# Fitting a minibinder to an isoprenylcysteine carboxylmethyltransferase family protein

A lone tryptophan, the bulkiest residue of the binding site, lay near the N-terminus of the target, an isoprenylcysteine carboxylmethyltransferase family protein from an Anaerolineae bacterium. The rest of the site was largely helical and rich in hydrophobic side chains, with polar residues and a few arginines among them. The binder was a 67-residue minibinder with two helices and a short C-terminal tail.

Target sequence: MIHKWIYGAGLAAVTTVRTYYAVNMPQPRQSDGDPTEKTLLFLQLLGMQILPLTYLFSNKLSFADYRMPRLLKAITTVLGAISFGGAAYLLHRSHADLGSNWRAELQEQPDQTLVTDGIYRVMRHPMYAAHWLWAIAQALLLPNWIAGPSFLVTFWPLYRHRVPREEAQMIATFGDDYRAYAEKVGRLI

Starting binder sequence: ADQYAPLIYQILLVITFIKYEKVKKKYKKGGGNKKLKKELKKLKKEMKIVLKKLIKAQIEFQLSYPL

Predicted complex (target, then binder):
């Protein structure tokens, strides 16, 4: 039971961070309707929100529940809490350190600058790293063969689709400055 | 769009769940009181409505802010 409350607290934390930055930043334009991206975003929503919420607030996924020994359950609960806390932290830092340059979809602006300081000194994609930590936390905190791993499984293809496109856009905007940055700093580590 | 909606419906869902669990505990102690059974049905229906609203809000939010 405690592991479900920890999951709920973590979900509240990341939702609060996402809401705060959505309210306090310029409204990004909606995606242009790339059918592949729309499909991957729906799969992401399925794995990240629909399946774990269905698990928590219904019995529809109970056939896939699994048990763990008490010690292992305590370990995965602690590690899941740490992972979810790291997710909330990185989500916050990824927006805060990017400032006015943050966009859900990159748009050209005359004042846009390449940010390489703060958390971006450590990794190029801290927002995606936050989502990986969130997905890991979900798998550790929800002992269900569907609701646990669903975010990990559905995030992978979205990550593989989005990251090269975002880096291509950064190169189009910042040229050799971005290429030099990418040689020094890894995507997630 | 409504940037607060996911947060609002998450809070409402937790509140409704807590109410449901409190009434469920009373129902078990009271040996099946019919008034409490009716309240449980009401609260379960409310949780379904709030969950549907949360899912709809998350879809709209993700279309505007994919990550």
């Amino acid at each position: 039971m405690i592991h479900k409350w920890i999951y709920g607290a973590g979900l509240a934390a990341v939702t609060t961070v996402r809401t705060y930055y959505a309210v306090n930043m310029p409204q990004p334009r909606q995606s242009d309707g790339d059918p592949t991206e729309k499909t991957l975003l729906f799969l992401q929503l399925l794995g990240m929100q629909i399946l774990p919420l269905t698990y928590l607030f219904s019995n529809k996924l109970s056939f896939a529940d699994y048990r763990m020994p008490r010690l292992l359950k305590a370990i995965t609960t602690v590690l899941g809490a740490i992972s979810f806390g790291g997710a909330a932290y990185l989500l916050h830092r990824s927006h805060a350190d990017l400032g006015s340059n943050w966009r859900a979809e990159l748009q050209e602006q005359p004042d846009q600058t390449l940010v390489t300081d703060g958390i971006y000194r450590v990794m190029r994609h801290p927002m995606y790293a936050a989502h990986w930590l969130w997905a890991i936390a979900q798998a550790l905190l929800l002992p269900n063969w569907i609701a646990g791993p669903s975010f990990l499984v559905t995030f992978w293809p979205l990550y593989r689709h989005r990251v090269p496109r975002e880096e291509a856009q950064m190169i189009a905007t910042f040229g050799d400055d971005y290429r030099a940055y990418a040689e020094k700093v890894g995507r997630l580590i | 769009a409504d940037q607060y909606a996911p947060l609002i419906y998450q809070i409402l869902l937790v509140i409704t769940f807590i109410k449901y669990e409190k009434v469920k505990k009373k129902y078990k102690k009271g040996g099946g009181n019919k008034k409490l059974k009716k309240e449980l049905k009401k609260l379960k229906k409310e949780m379904k409505i709030v969950l549907k609203k949360l899912i709809k809000a998350q879809i709209e939010f993700q279309l505007s802010y994919p990550l």

All structures and outcomes here came from a structural model, so they are plausible predictions that no experiment has checked. Each round made one or more mutations in the working design, the best binder found up to that point, and was compared with it.

## The two helices

Round 1 put phenylalanine in place of Leu7, on the binder's first helix, and predicted binding was reduced. Leucine had rested against target Thr15, whereas the mutant could not be placed on the target with confidence. A rigid aromatic ring may have been too large for this spot. Leucine stayed.

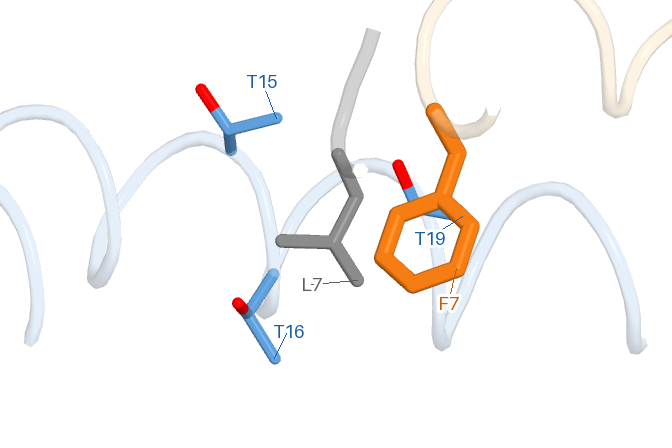
Phenylalanine in place of Leu7 near target Thr15, Thr16 and Thr19, with the old side chain gray, the new one orange and target residues blue. These views use one predicted model apiece and draw its polar contacts as dashes; the discussion ignores those that don't recur across predictions.

Round 2 tried glutamine in place of Met47, on the second helix. This was predicted to boost binding, and it entered the working design. Methionine had made no lasting contact, but glutamine lay against target Phe57. Although polar, glutamine has methylene groups and a flat amide that can sit against an aromatic ring, which may explain the gain.

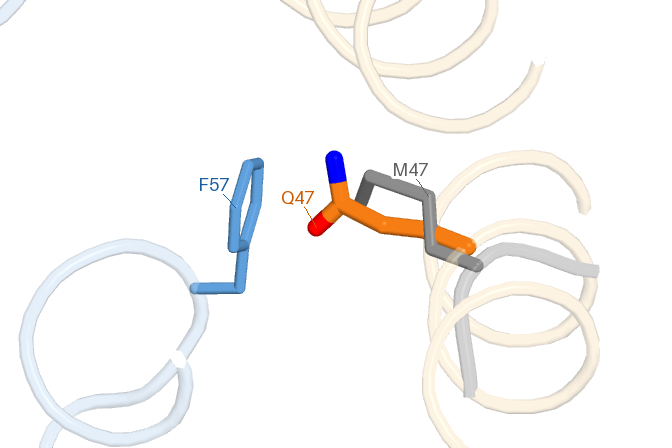
Glutamine in place of Met47, with target Phe57.

Round 3 combined alanine in place of Leu13, tryptophan in place of Phe61 and isoleucine in place of Gln62. The result was expected to be a weaker binder and was set aside. Ala13 only grazed target Phe57, and Trp61 kept target Arg18 but lost Ala22. Ile62, with no polar group, gave up glutamine's hydrogen bond to the backbone of target Leu41. Binder Leu51 and Leu54 also left target Leu53, with Leu51 meeting Phe57 instead. No single mutation could be blamed.

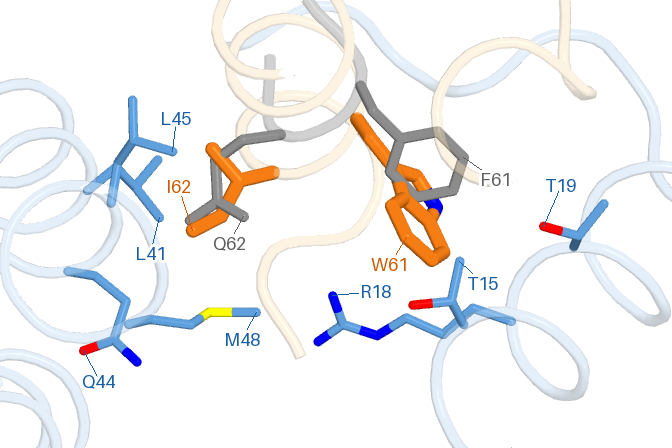
Isoleucine in place of Gln62 and tryptophan in place of Phe61, with target Arg18, Thr19, Leu41, Leu45 and Met48.

## The two ends of the binder

With glutamine in place of Phe61 and serine in place of Leu67, round 4 was predicted to diminish binding sharply. Phe61 had covered target Arg18 and Ala22, and Leu67, at the tip of the tail, had leaned on target His131. The double mutant had no reliable bound position and was dropped. Both mutations traded a hydrophobic side chain for a smaller polar one, so either or both may have removed an anchor.

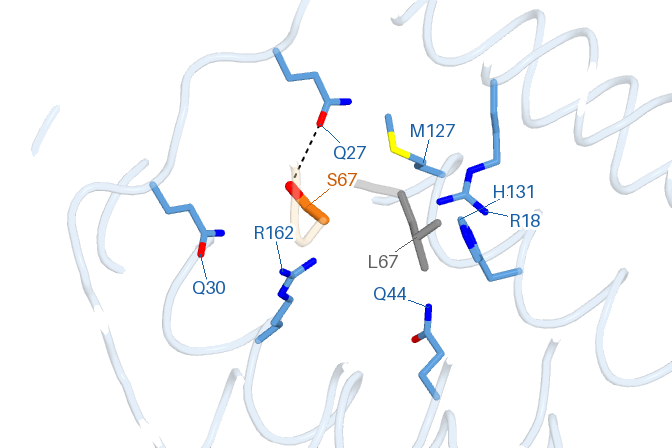
Serine in place of Leu67, with target Arg18, Gln44, Met127, His131 and Arg162.

Round 5 introduced phenylalanine in place of Tyr4 and serine in place of Leu7. Predicted binding was greatly reduced, and neither was kept. Tyr4 had lain across target Thr19 and Val23, and Leu7 against Thr15, but now the binding arrangement became uncertain. Together with round 1, this suggested that position 7 needed a medium-sized aliphatic side chain, although the missing tyrosine hydroxyl could also have mattered.

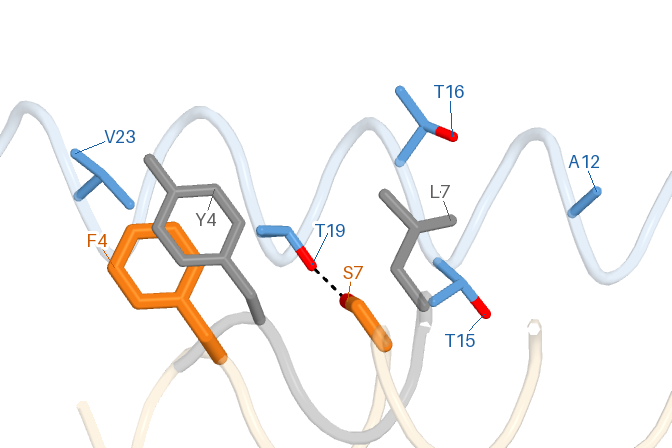
Serine in place of Leu7 and phenylalanine in place of Tyr4, with target Thr15, Thr19 and Val23.

## Around target Trp5 and Leu41

Round 6 placed alanine in place of Phe17 and tryptophan in place of Tyr20, both on the first helix. The pair was predicted to strengthen binding and was carried forward. Phe17 had pressed on target Trp5 and Phe57, which alanine scarcely reached, and neither residue at position 20 held a steady contact. Binder Leu51, however, gained a contact with Phe57. Removing the ring may have let the second helix settle closer, though the two mutations were not separated.

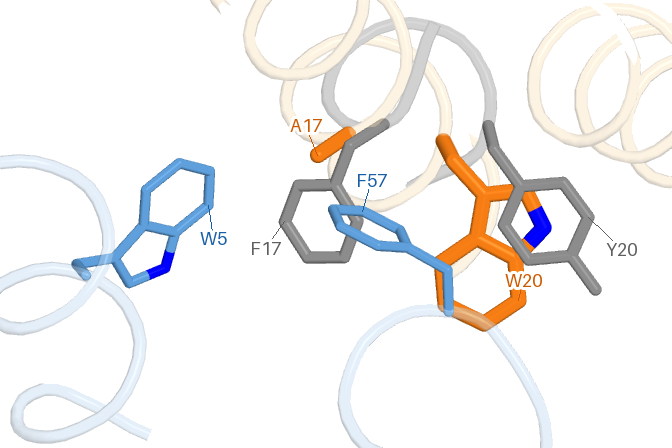
Alanine in place of Phe17 and tryptophan in place of Tyr20, with target Trp5 and Phe57.

In round 7, lysine in place of Gln62 left predicted binding essentially unchanged. Lysine lost the hydrogen bond to the backbone of target Leu41, yet still lay along Leu41 and Leu45 and still hydrogen-bonded to target Gln44. Its long stem and polar tip apparently stood in adequately for glutamine, which remained in the working design.

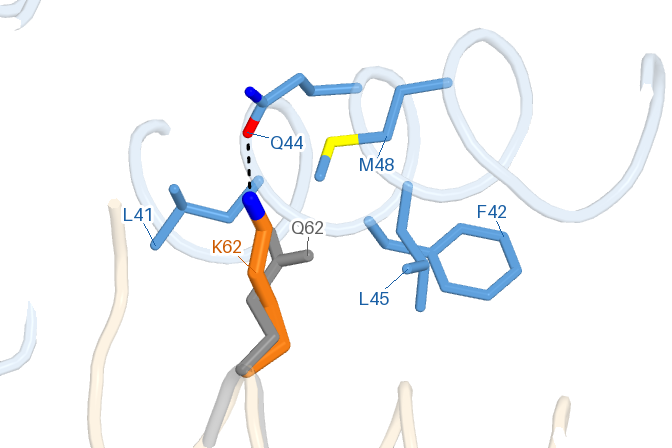
Lysine in place of Gln62, with target Leu41, Gln44, Leu45 and Met48.

Round 8 paired alanine in place of Pro6 with methionine in place of Leu63, and was predicted to weaken binding. Position 6 only brushed target Thr15 in either form, while Met63 reached target Leu41, which leucine had not steadily done. Binder Leu7 also gained target Thr16, and the backbone of binder Tyr65 bonded to target Arg18. These added contacts did not explain the decline. Both mutations were discarded.

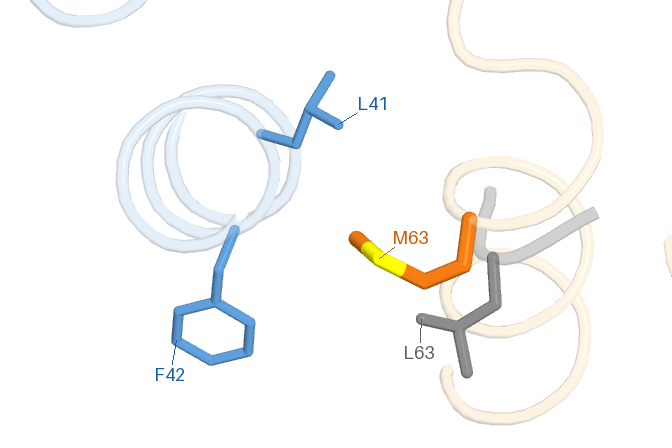
Methionine in place of Leu63, with target Leu41 and Phe42.

Methionine in place of Val14, the only mutation of round 9, gave what was expected to be a stronger binder, and it was adopted. Valine had just touched target Trp5, and methionine made similarly light contact with target Gly8 and Ala12. Such small residues leave a hollow on a helix that a long, flexible side chain could occupy. Methionine also favors a helix more than valine does, but the faint contacts left the cause uncertain.

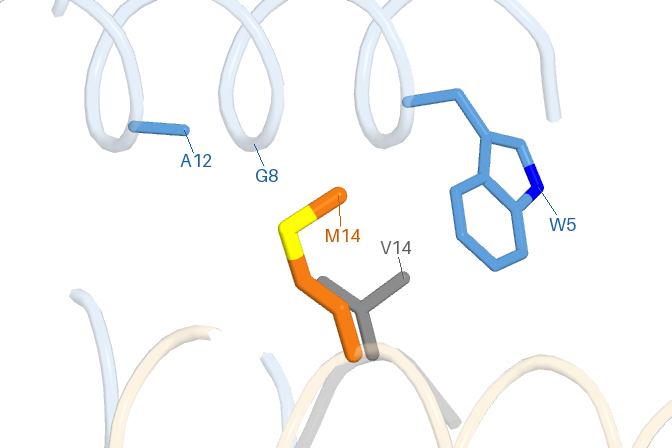
Methionine in place of Val14, with target Trp5, Gly8 and Ala12.

## Around target Arg18 and Phe57

Round 10 tested glutamate in place of Gln62 with methionine in place of Leu67. Predicted binding fell steeply, and the working design stood. Glu62 exchanged the backbone hydrogen bond to target Leu41 for a salt bridge with target Arg18. Met67 kept target Tyr128, His131 and Phe155 but lost Met127 and Leu158, and binder Gln10 lost its bond to the backbone of target Leu11. These shifts did not readily account for so large a fall, but they showed that a new salt bridge was no guarantee of improvement.

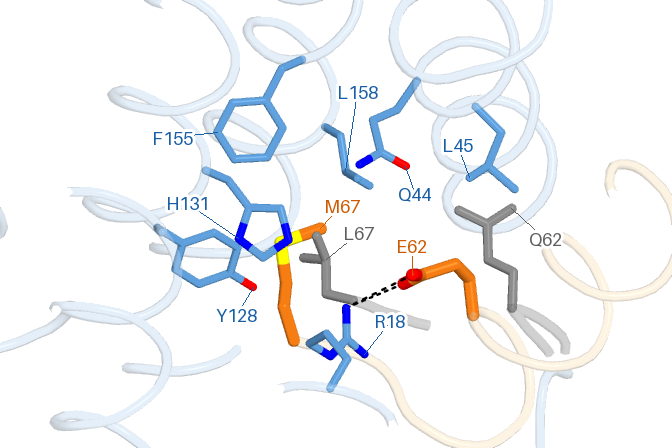
Methionine in place of Leu67 and glutamate in place of Gln62, with target Arg18, Leu45, Tyr128, His131, Phe155 and Leu158.

Round 11 brought alanine in place of Leu13 and valine in place of Thr16. Predicted binding was improved, and both were retained. Alanine still met target Phe57, and position 16 stayed clear of the target. Nearby, binder Met14 gained target Trp5, while binder Gln10 moved its backbone partner from target Leu11 to Gly8 and its packing from Thr15 to Ala12. The first helix seemed to have reseated. Ala13 had also been part of the unfavorable round 3, so its effect may have depended on its neighbors.

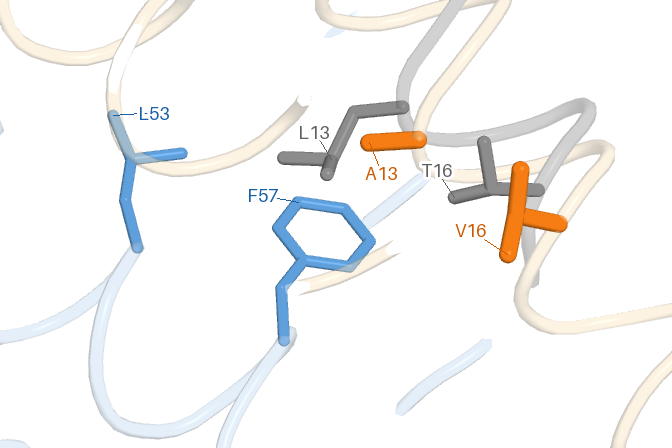
Alanine in place of Leu13 and valine in place of Thr16, with target Leu53 and Phe57.

Round 12 made three mutations: glutamate in place of Gln3, leucine in place of Gln10 and glutamate in place of Gln62. Together they were predicted to boost binding and became the working design. Glu3 lost target Ala22, kept Val23 and bonded through its backbone to Thr19. Leu10 gave up hydrogen bonds to target Gly8 and Thr15 but added Phe57 to its contacts with Leu11 and Ala12, a hydrophobic setting that plausibly suited leucine. Glu62 again paired with target Arg18, and the backbone of binder Leu67 bonded to target Arg162. The credit could not be divided among them.

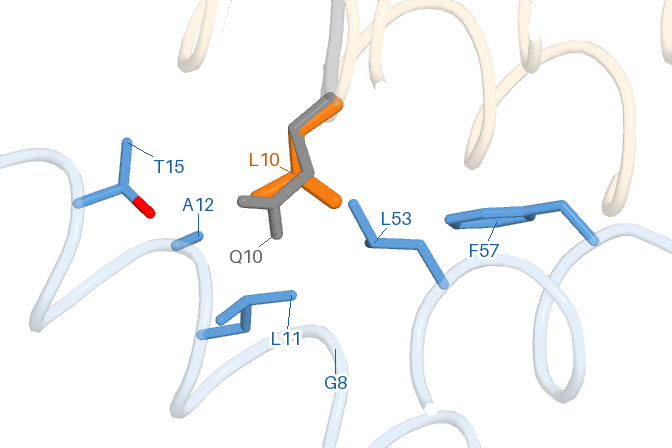
Leucine in place of Gln10, with target Gly8, Leu11, Ala12, Thr15 and Phe57.

## The end of the second helix and the tail

Round 13 used valine in place of Gln58 and methionine in place of Leu67, with no appreciable change in predicted binding. Valine lost the hydrogen bond to target Gln49 but still touched it and reached Leu53. Met67 kept leucine's packing and added target Tyr128, while losing a backbone bond to target Arg29. Neither was adopted. Since Glu62 and Met67 coexisted here without evident harm, the fall in round 10 probably depended on the rest of that design.

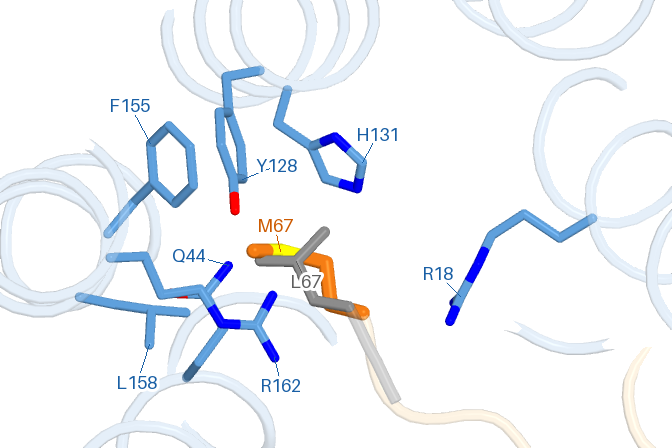
Methionine in place of Leu67, with target Gln44, Tyr128, His131, Phe155, Leu158 and Arg162.

Predicted binding was also about level in round 14, which had alanine in place of both Leu63 and Ser64. Position 63 made no regular contact in either form, and position 64 merely skimmed a target loop, at Pro28 before and Gln27 after. Binder Met14 lost target Trp5 without apparent cost. The working design was left as it was.

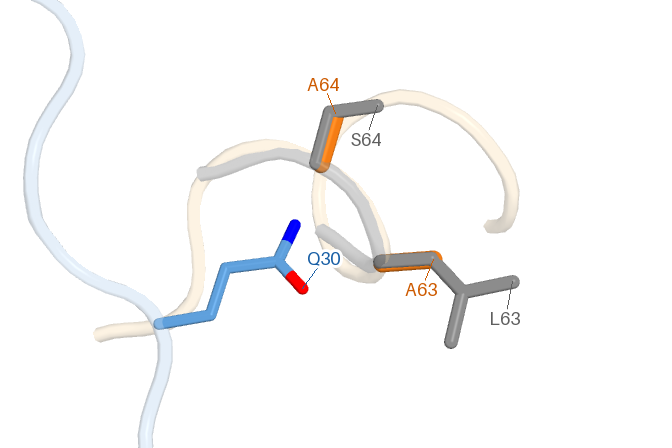
Alanine in place of Ser64 and of Leu63, with target Gln30.

Round 15 put glycine in place of Pro66, and the design was expected to bind about as well as before. Proline had sat on target Leu41, whereas glycine made only glancing contact with target Arg18 and Arg29. Binder Leu67 lost target Gln44 and Leu158, and binder Ile59 lost Leu45, but the second helix gained contacts with target Met48, Ile50 and Leu53. Gains and losses may have canceled, and proline stayed.

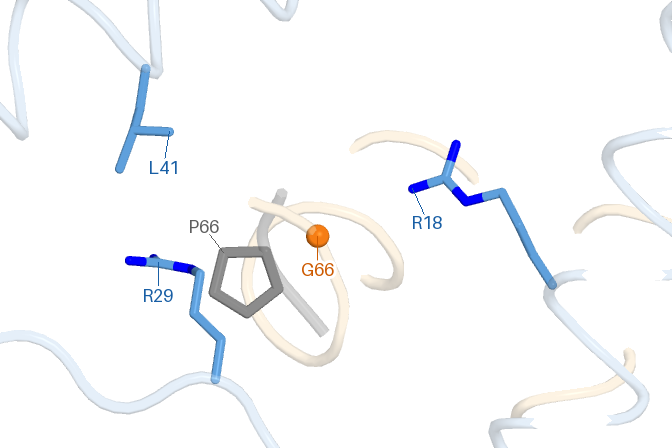
Glycine in place of Pro66, with target Arg18, Arg29 and Leu41.

Arginine in place of Lys45 and methionine in place of Leu67 made up round 16, in which predicted binding hardly moved. Position 45 remained away from the target. Met67 gained target Tyr128, lost Leu158 and the backbone bond to Arg29, and kept the one to Arg162. Methionine again seemed a passable substitute for leucine, but neither mutation was taken up.

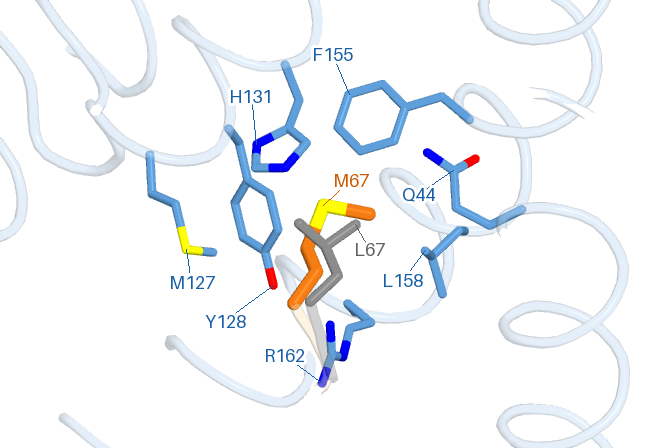
Methionine in place of Leu67, with target Gln44, Tyr128, His131, Phe155, Leu158 and Arg162.

Round 17 joined isoleucine in place of Gln47 with arginine in place of Leu67. This was predicted to diminish binding, and it was rejected. Ile47 still met target Phe57, although binder Met14 no longer did. Arg67 formed a salt bridge with target Glu166, touched Met127 and bonded through its backbone to Arg18, but it abandoned all of leucine's contacts, including His131, Phe155 and Leu158. Leaving that largely hydrophobic pocket was the likelier cost, though neither mutation was tested alone.

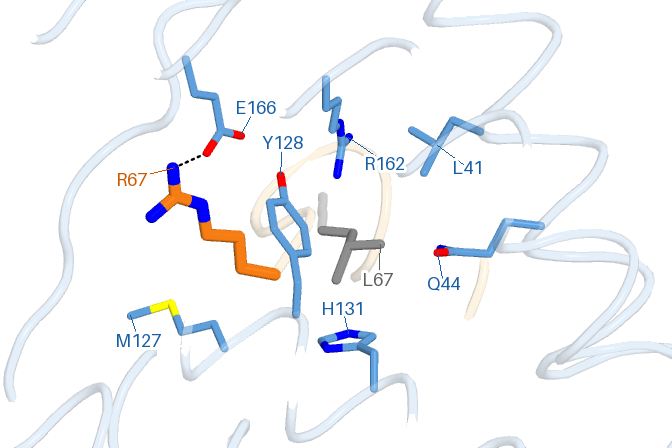
Arginine in place of Leu67, with target Gln44, Met127, His131, Arg162 and Glu166.

Round 18 tried alanine in place of Leu63 on its own, and predicted binding was effectively unchanged. Neither side chain engaged the target steadily, which agreed with round 14 and suggested that leucine contributed little here. The mutation was not carried forward.

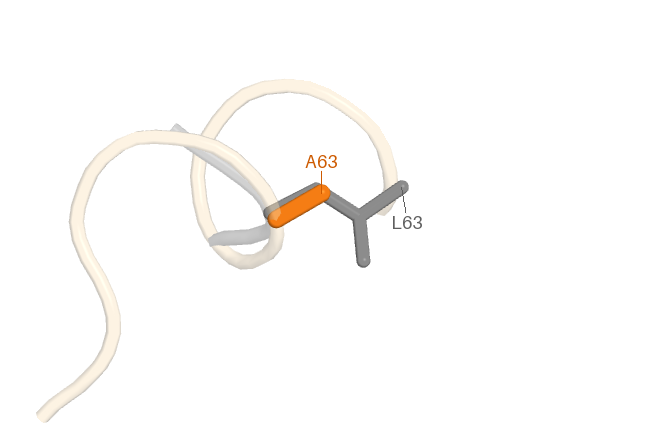
Alanine in place of Leu63, with no target residue close enough to be drawn.

## The whole interface

The best design was the one from round 12. It carried Glu3, Leu10, Ala13, Met14, Val16, Ala17, Trp20, Gln47 and Glu62, and it was expected to be a far stronger binder than the start, with a confidently modelled interface.

Final binder sequence: ADEYAPLIYLILAMIVAIKWEKVKKKYKKGGGNKKLKKELKKLKKEQKIVLKKLIKAQIEFELSYPL

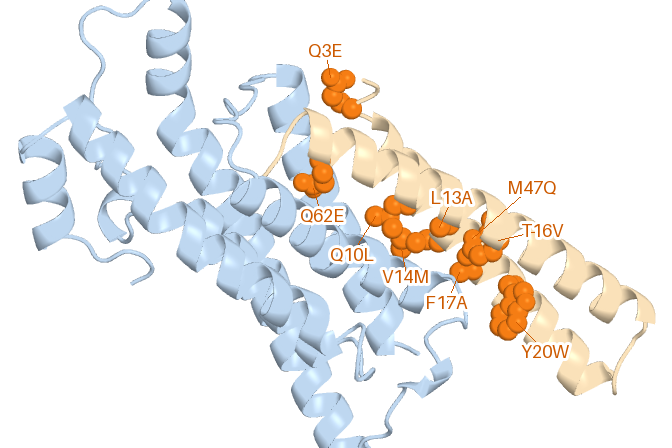
The final complex, with the target pale blue, the binder pale orange and the side chains that differ from the start as orange spheres.

The predictions favored surrounding target Phe57 with small and medium-sized side chains from both binder helices: Leu10, Ala13, Met14, Gln47, Leu51 and Leu54. Methionine at 14 and glutamine at 47 were each predicted to help on their own, while alanine at 13 and 17 was favored only in combinations. Along the target's first helix, the favored designs kept Tyr4 over Thr19 and Val23, Leu7 on Thr15, and Phe61 on Arg18 and Ala22.

Binder position 62 suited a long side chain with a polar tip, whether glutamine, lysine or, in the final setting, glutamate paired with target Arg18. Position 67 suited leucine, or in some settings methionine, among target His131, Phe155 and Leu158. Positions 45, 63, 64 and 66 accepted some variation.

The predictions argued against an aromatic ring at position 7 and, less directly, against serine there, against replacing Phe61, and against polar or charged side chains at 67. They did not favor added contacts or salt bridges for their own sake, since several designs gained these and were still expected to bind more weakly.